Student: The target is DUF3630 family protein from Thalassomonas, and the binder is a designed miniprotein.
Target sequence: MSQTSPYLPAKLAFPRQQMITLVFNQYWDQEDIEELSGLIFSVLGQASPKNTVTGADREDIHFYWRDRVYMLYFETNSQSCWIEAEMPENTALLAEMFALLAPALS
Starting binder sequence: EEEEEEIERLFIELFELIEEHFDDERQRRFFQYKLLRMYIRFKNRELSREELRRELDRYLAIMELRLGADFREVARRVERVVERFFRLLQ

Co-folded model of the target and the binder:
């Protein structure tokens, strides 16, 4: 089941425990973001989109997970994807999120 | 004066490291553009020191993930420069 998408396996890091960074296995464009976010949300379980802000080369997806709000960012020109907590005091909770995402997506 | 020169040297060194180690011209130009924007926003006080550190950490982590072992030596050099810079900003 770990290789069900051409975008996997991904590479993940958790720099200074402040954010989760992801690099997907294949080049992706803005039209692919729905699929990529779907991969992430399927692993997390009980994740639900709250709000999406779309820019020229960036998409910011606000989502609920375990009663907190997080931000999932995509930046097409750098092929970057990362997750932050909306409220700084919830940053420590990213460790649980990383523990789920890293083994499932990598 | 000396601090401003250190900031400039940090970003020049990062520019050069990206030029040397990214083979894809599109990726090189984009990361160099992001570094330039980051430098300008910091100089214009649109980024705090902590915000600058977060952005640098993010892009360095992404570059290390993408390049792997080829970037490891570069990453260590960059880490030393960044650590020196942020200690001086205390």
């Amino acid at each position: 089941m770990s290789q069900t998408s051409p975008y996997l396996p991904a590479k993940l890091a958790f720099p200074r425990q402040q954010m989760i960074t992801l690099v997907f296995n294949q080049y992706w464009d803005q039209e692919d973001i729905e699929e990529l976010s779907g991969l992430i949300f399927s692993v997390l379980g009980q994740a639900s989109p709250k709000n999406t802000v779309t820019g020229a080369d960036r998409e910011d997806i606000h989502f609920y997970w375990r009663d907190r709000v997080y931000m999932l960012y995509f930046e097409t020109n750098s092929q970057s994807c990362w997750i932050e907590a909306e409220m700084p005091e919830n940053t420590a909770l990213l460790a649980e999120m990383f523990a789920l995402l890293a083994p499932a997506l990598s | 004066e000396e601090e401003e020169e250190e900031i400039e040297r940090l970003f020049i060194e990062l520019f050069e490291l990206i030029e040397e180690h990214f083979d894809d011209e599109r990726q090189r130009r984009f990361f160099q553009y992001k570094l330039l924007r980051m430098y300008i926003r910091f100089k214009n006080r649109e980024l705090s020191r902590e915000e600058l550190r977060r952005e640098l950490d993010r892009y360095l982590a992404i570059m290390e993930l993408r390049l792997g072992a080829d970037f490891r030596e570069v990453a260590r050099r960059v880490e030393r420069v960044v650590e020196r810079f942020f200690r001086l900003l205390q």
Tutor: Every structure and every ranking here, including any verdict on binding, is computed; nothing has been measured in a laboratory.

Student: The first step makes two mutations together in the starting design: F30M in helix 2 and R58E in helix 3. One swaps an aromatic ring for a flexible chain, the other reverses a charge. How does the pair do?
Tutor: It is inferior by the score, so the starting design remains the running best. There, binder Phe30 lies against target Asn77 and Ser78, while binder Arg58 packs on target Met19 and Trp82. With both mutations in place, the model no longer gives a dependable placement for either side chain. The negative charge at 58 may be unwelcome with target Glu84 in the same region, but the two changes came together, so neither can be blamed alone.

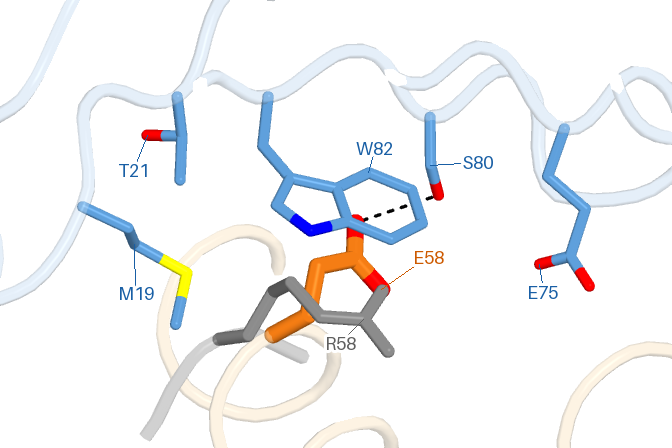
Close-up of R58E, with the old side chain in gray, the new one in orange and target residues Met19, Thr21, Glu75, Ser80 and Trp82 in blue. Throughout, dashed lines are the polar contacts of just the one model drawn; the text follows the consensus of the predictions, so the two can differ.

Student: Next, F30N alone, again in the starting design. What does a small polar amide do in place of the ring?
Tutor: It is level by the score, and the starting design stays the running best. Phe30 packs on target Asn77 and Ser78; Asn30 makes only slight contact with Asn77. Since losing most of that packing costs nothing in the prediction, the ring was probably contributing little. That fits a polar patch, which offers a large aromatic group few greasy partners.

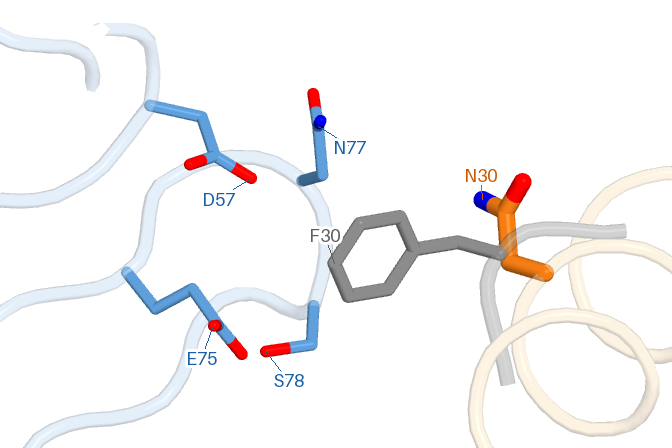
Close-up of F30N near target residues Asp57, Glu75, Asn77 and Ser78.

Student: D57I in helix 3 trades a negative charge for a branched, greasy side chain. Does the starting design gain or lose?
Tutor: The mutant is superior by the score and becomes the new running best. Binder Asp57 had a salt bridge with target Arg16. Ile57 gives that up and instead packs on target Pro15, Arg16 and Met19. A likely reason is that a hydrophobic side chain suits the proline and methionine here, and can also rest against the carbon chain of the arginine.

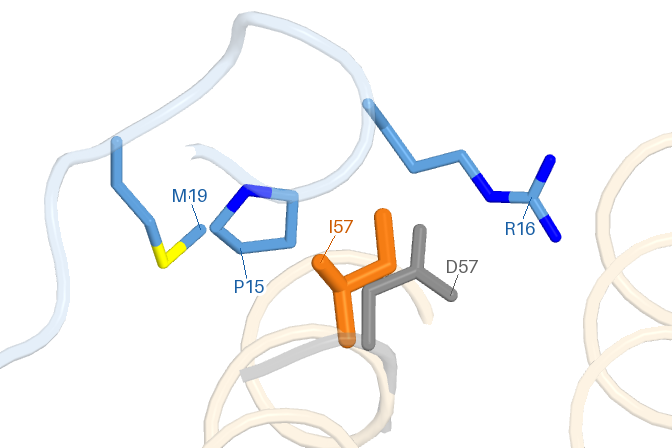
Close-up of D57I beside target residues Pro15, Arg16 and Met19.

Student: With Ile57 now in place, L65A shortens a leucine in helix 3. What happens?
Tutor: The shortened version is far inferior by the score, and the D57I design is kept. Binder Leu65 packs on target Lys11, Leu12, Ala13 and Val23, and its backbone also hydrogen-bonds to Lys11. For Ala65 the model offers no trustworthy position at all. The inference is that alanine is too small to replace the hydrophobic contact leucine makes with this stretch of the target.

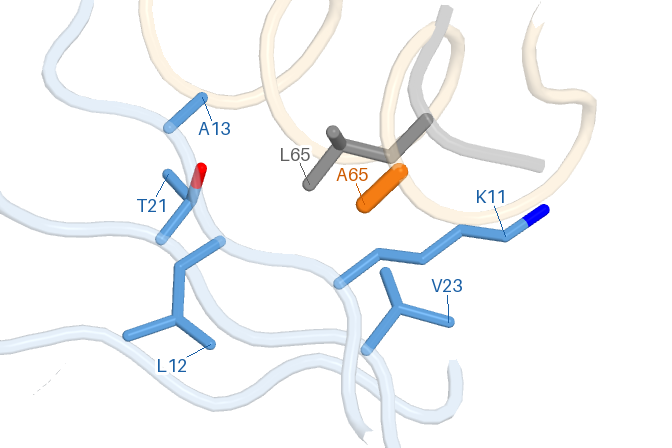
Close-up of L65A, the variant laid onto the earlier design's pose, with target residues Lys11, Leu12, Ala13, Thr21 and Val23.

Student: Then the same position gets something long instead: L65R, also in the D57I design. Is length enough?
Tutor: No, it is also far inferior by the score, and the running best does not change. The contacts of Leu65 with Lys11, Leu12, Ala13 and Val23 are again replaced by an uncertain placement. Arginine has reach, but it carries a positive charge into a largely hydrophobic neighborhood that also contains target Lys11, which is probably why it fits poorly.

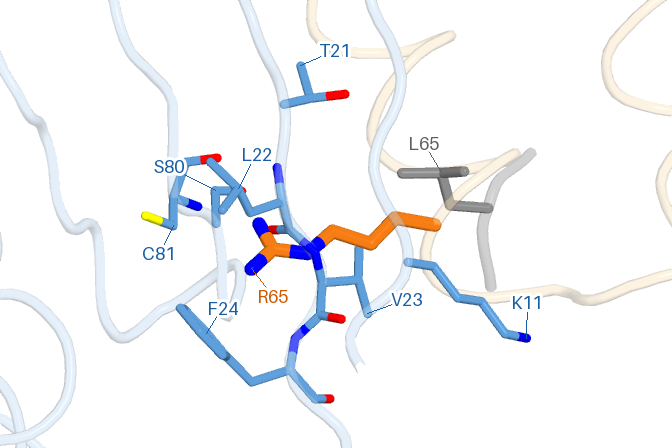
Close-up of L65R, the variant laid onto the earlier design's pose, with target residues Lys11, Thr21, Leu22, Val23, Phe24, Ser80 and Cys81.

Student: Now a pair in the D57I design: F30Y in helix 2, which adds a hydroxyl to the ring, and F86I in helix 5, which removes a ring. Where does that land?
Tutor: The double mutant is level by the score, so it is not carried forward. Tyr30 keeps the packing on target Asn77 and Ser78 and adds hydrogen bonds to Glu75 and Ser78. Ile86 packs on target Arg16, where Phe86 had no lasting contact. Meanwhile, binder Arg58 loses a salt bridge with target Glu75. Gains and losses may offset one another, but the contacts cannot show what each mutation contributes.

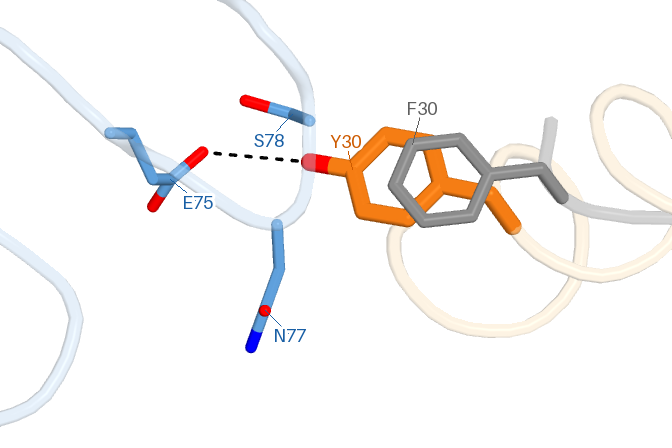
Close-up of F30Y near target residues Glu75, Asn77 and Ser78.

Student: Another pair in the same running best, on neighboring residues of helix 3: A61V and I62M. Both stay hydrophobic, so does the interface tolerate them?
Tutor: It does not appear to: the pair is far inferior by the score, and the D57I design remains in place. Binder Ala61 packs on target Pro15, and Ile62 packs on Thr21 and Ser80. Neither Val61 nor Met62 gets a reliable placement. Valine is bulkier than alanine and methionine is shaped differently from isoleucine, so a tight fit may be disturbed, though the result cannot be assigned to one of them.

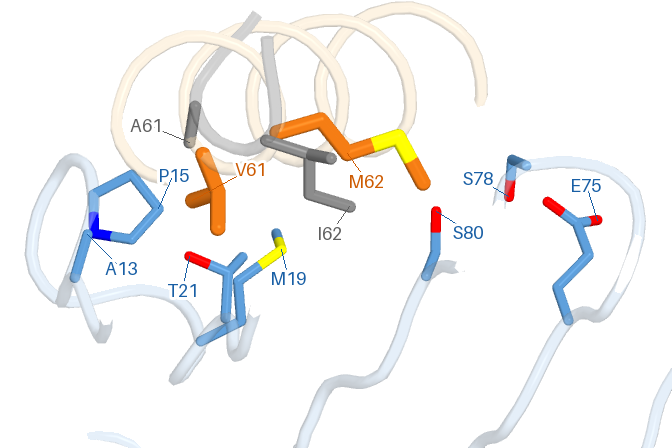
Close-up of I62M and A61V, the variant laid onto the earlier design's pose, with target residues Ala13, Pro15, Met19, Thr21, Glu75, Ser78 and Ser80.

Student: R66A, still in the D57I design, cuts a long charged side chain in helix 3 down to a methyl group. What is the verdict?
Tutor: Far inferior by the score, so Arg66 stays. That side chain packs on target Val23 and Gln79 and hydrogen-bonds to the backbone of Ser78 and Gln79. Ala66 has no settled pose. Alanine's side chain cannot form hydrogen bonds, and their loss is a plausible cause.

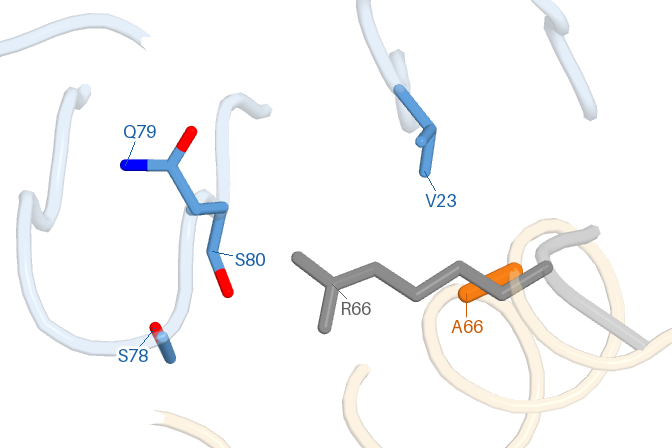
Close-up of R66A near target residues Val23, Ser78, Gln79 and Ser80.

Student: R53Q, also in helix 3 of the D57I design, removes a positive charge but keeps a polar chain. Does that matter?
Tutor: Apparently not; it is level by the score, and the running best stands. In this design, neither Arg53 nor Gln53 holds a steady contact with the target. A side chain that is not engaged can probably change without much effect.

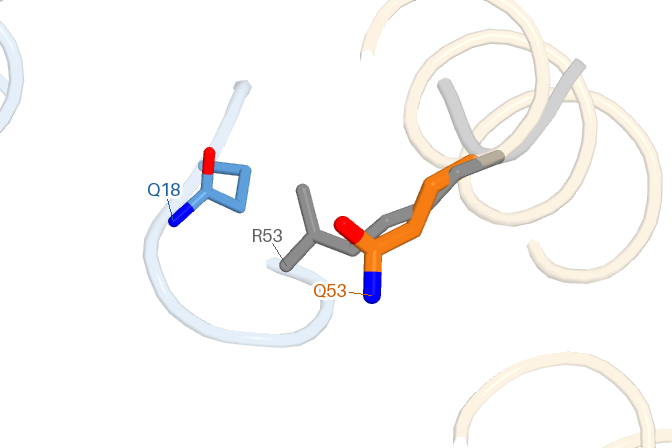
Close-up of R53Q beside target residue Gln18.

Student: Back to helix 2, with F30A in the D57I design. The ring goes and only a methyl group is left. Better or worse?
Tutor: Superior by the score, and F30A joins D57I in the new running best. The surprise is that visible contact shrinks: Phe30 packed on target Asn77 and Ser78, whereas Ala30 just grazes Asn77. Elsewhere, binder Lys34 gains packing on target Glu75, while Arg58 loses its salt bridge with that same glutamate. These contacts do not clearly explain the gain. At most, they suggest that a bulky ring is not needed here.

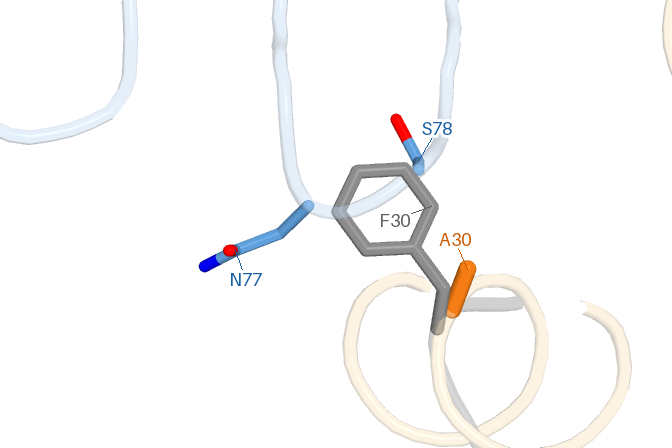
Close-up of F30A, the old binder laid onto the new pose, with target residues Asn77 and Ser78.

Student: In this updated design, R58Y puts an aromatic ring where a positive charge was. Could the ring take over?
Tutor: The prediction says no: the mutant is far inferior by the score, and Arg58 is retained. Arg58 packs on target Met19 and Trp82, and the model finds no convincing position for Tyr58. Tyrosine could in principle pack there too, so lost packing alone is an incomplete account. The missing positive charge may matter, given target Glu84 nearby.

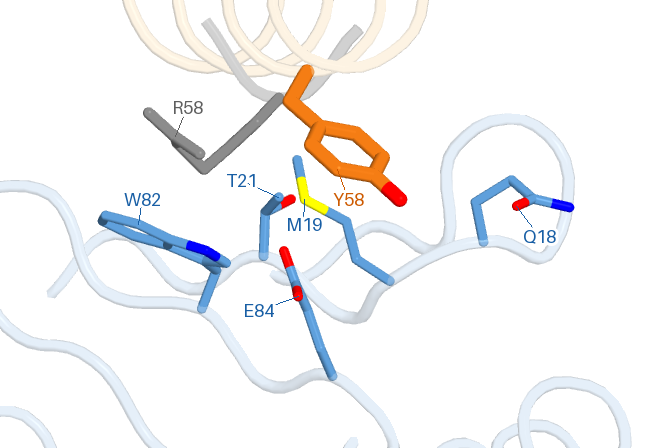
Close-up of R58Y near target residues Gln18, Met19, Thr21, Trp82 and Glu84.

Student: Moving to helix 5, E83L replaces a negative charge with a hydrophobic side chain in the same running best. Any effect?
Tutor: None worth acting on. It is level by the score, and the running best keeps Glu83. Both Glu83 and Leu83 make only marginal contact with target Arg16, so the similar ranking is probably a matter of little being at stake.

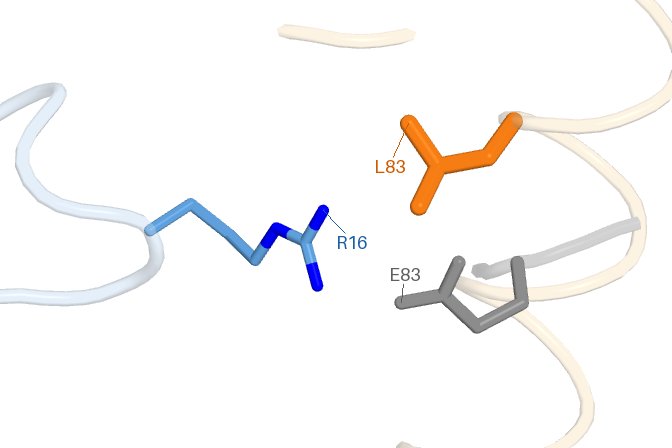
Close-up of E83L, the old binder laid onto the new pose, with target residue Arg16.

Student: And E83F, a larger hydrophobic group at the same place in the same design?
Tutor: Level by the score once more, and not adopted. Phe83 touches target Arg16 as lightly as Glu83 does, so extra size seems to find no surface to use. Binder Lys34 also loses its packing on target Glu75, with no clear change in the ranking.

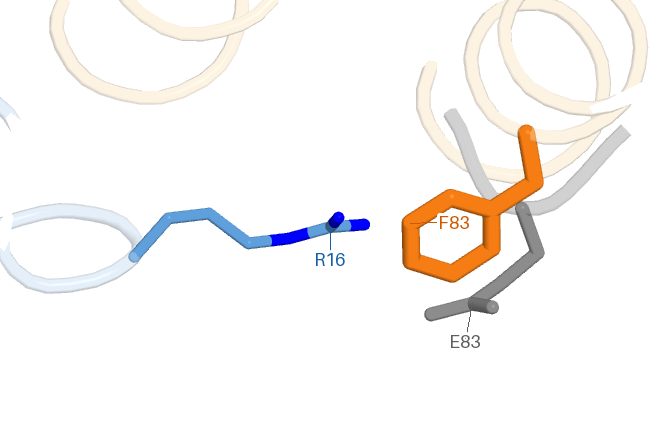
Close-up of E83F beside target residue Arg16.

Student: R66Q returns to helix 3 of the running best. Glutamine drops the charge but keeps a polar end. How does it compare with arginine?
Tutor: It is superior by the score, and the running best now carries D57I, F30A and R66Q. Gln66 keeps what Arg66 was doing: packing on target Val23 and a hydrogen bond to the backbone of Gln79. The inference is that this spot needs hydrogen-bonding ability rather than charge. In helix 2, binder Arg26 now packs on target Asn77, and Gln27 packs on Ser78 and hydrogen-bonds to its backbone. Against that, Lys34 loses packing on Glu75 and Phe86 loses packing on Arg16.

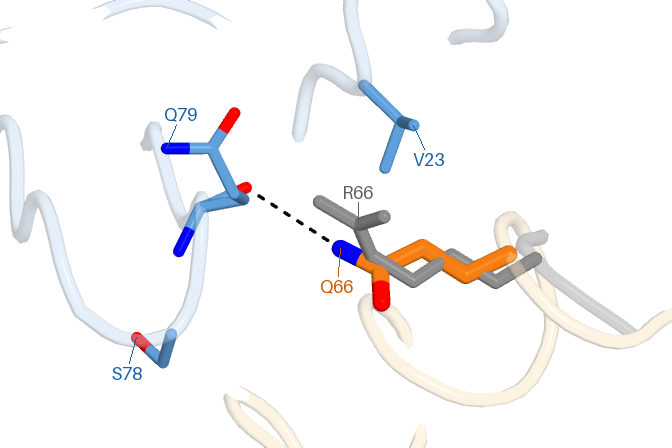
Close-up of R66Q near target residues Val23, Ser78 and Gln79.

Student: A30N now places asparagine at position 30 of this new running best. What does an amide do here compared with alanine?
Tutor: It is inferior by the score, so Ala30 stays. In this design Ala30 packs on target Asn77 and Ser78. Asn30 packs on Asn77 and hydrogen-bonds to its backbone, and binder Lys34 and Ile62 pick up contacts too. However, the contacts of Arg26 and Gln27 with Asn77 and Ser78 disappear. Perhaps the larger polar side chain disturbs that neighboring arrangement; a new hydrogen bond is not automatically a net gain.

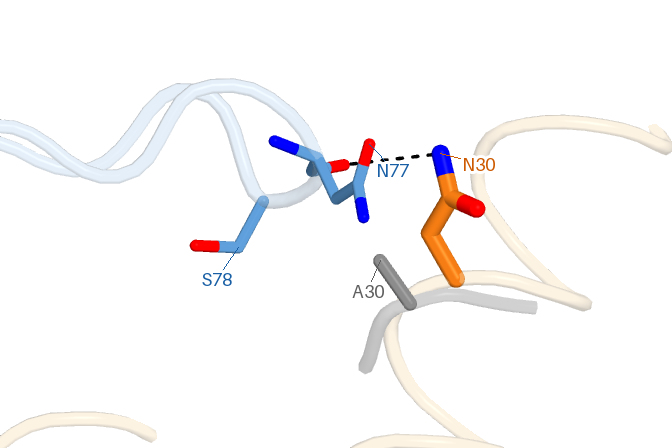
Close-up of A30N near target residues Asn77 and Ser78.

Student: Another pair in the running best: A61S in helix 3 adds a hydroxyl, and E83P in helix 5 swaps a charged residue for proline. What comes of it?
Tutor: The pair is superior by the score and is carried forward. Ser61 keeps the packing on target Pro15 that Ala61 had, and adds packing on and a hydrogen bond to Thr21. Glu83 had a salt bridge with target Arg16 in this design; Pro83 has no steady contact, and binder Glu79 loses its own salt bridge with Arg16. The small hydroxyl probably suits Thr21, but with two mutations at once the credit cannot be divided.

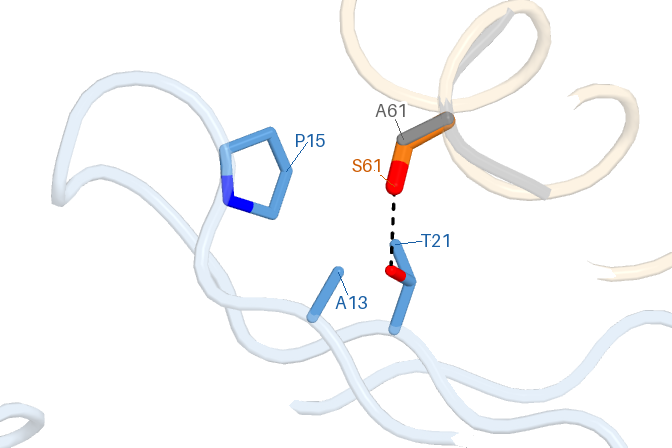
Close-up of A61S near target residues Ala13, Pro15 and Thr21.

Student: So which design finishes on top?
Tutor: This last one, with F30A, D57I, A61S, R66Q and E83P. It is far superior to the starting design by the score, and its predicted interface is confident.
Final binder sequence: EEEEEEIERLFIELFELIEEHFDDERQRRAFQYKLLRMYIRFKNRELSREELRRELIRYLSIMELQLGADFREVARRVERVVPRFFRLLQ

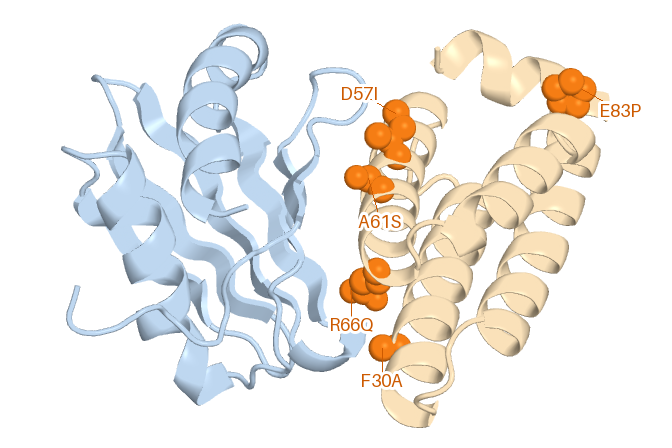
The whole final complex, with the target in pale blue, the binder in pale orange and the side chains that differ from the start as orange spheres.

Student: What, then, does this target want from a binder?
Tutor: The predictions favor a helix 3 that carries most of the interface. Position 65 wants leucine against target Lys11, Leu12, Ala13 and Val23; both a small and a charged replacement fare far worse. Position 58 favors arginine beside Met19, Trp82 and Glu84: tyrosine fails there, and glutamate does poorly in a pair. Position 66 needs a side chain that can hydrogen-bond to the target's backbone around Gln79, with glutamine preferred to arginine and alanine to be avoided. At 57, isoleucine against Pro15 and Arg16 is favored over aspartate, even at the cost of a salt bridge.

Student: And the less certain positions?
Tutor: Positions 61 and 62 seem to favor a small residue and isoleucine, respectively, but they were tested only in pairs, so hold that loosely. At 30, alanine beats both phenylalanine and asparagine in the predictions, so avoid filling the space beside Asn77 and Ser78 for its own sake. Position 53 looks tolerant. So does 83, where leucine and phenylalanine change little and proline's own effect is unknown. The broader lesson is to match hydrophobic surface with a well-fitting hydrophobic side chain, keep hydrogen-bonding groups where the target's backbone is exposed to them, and not judge a mutation by its number of contacts alone.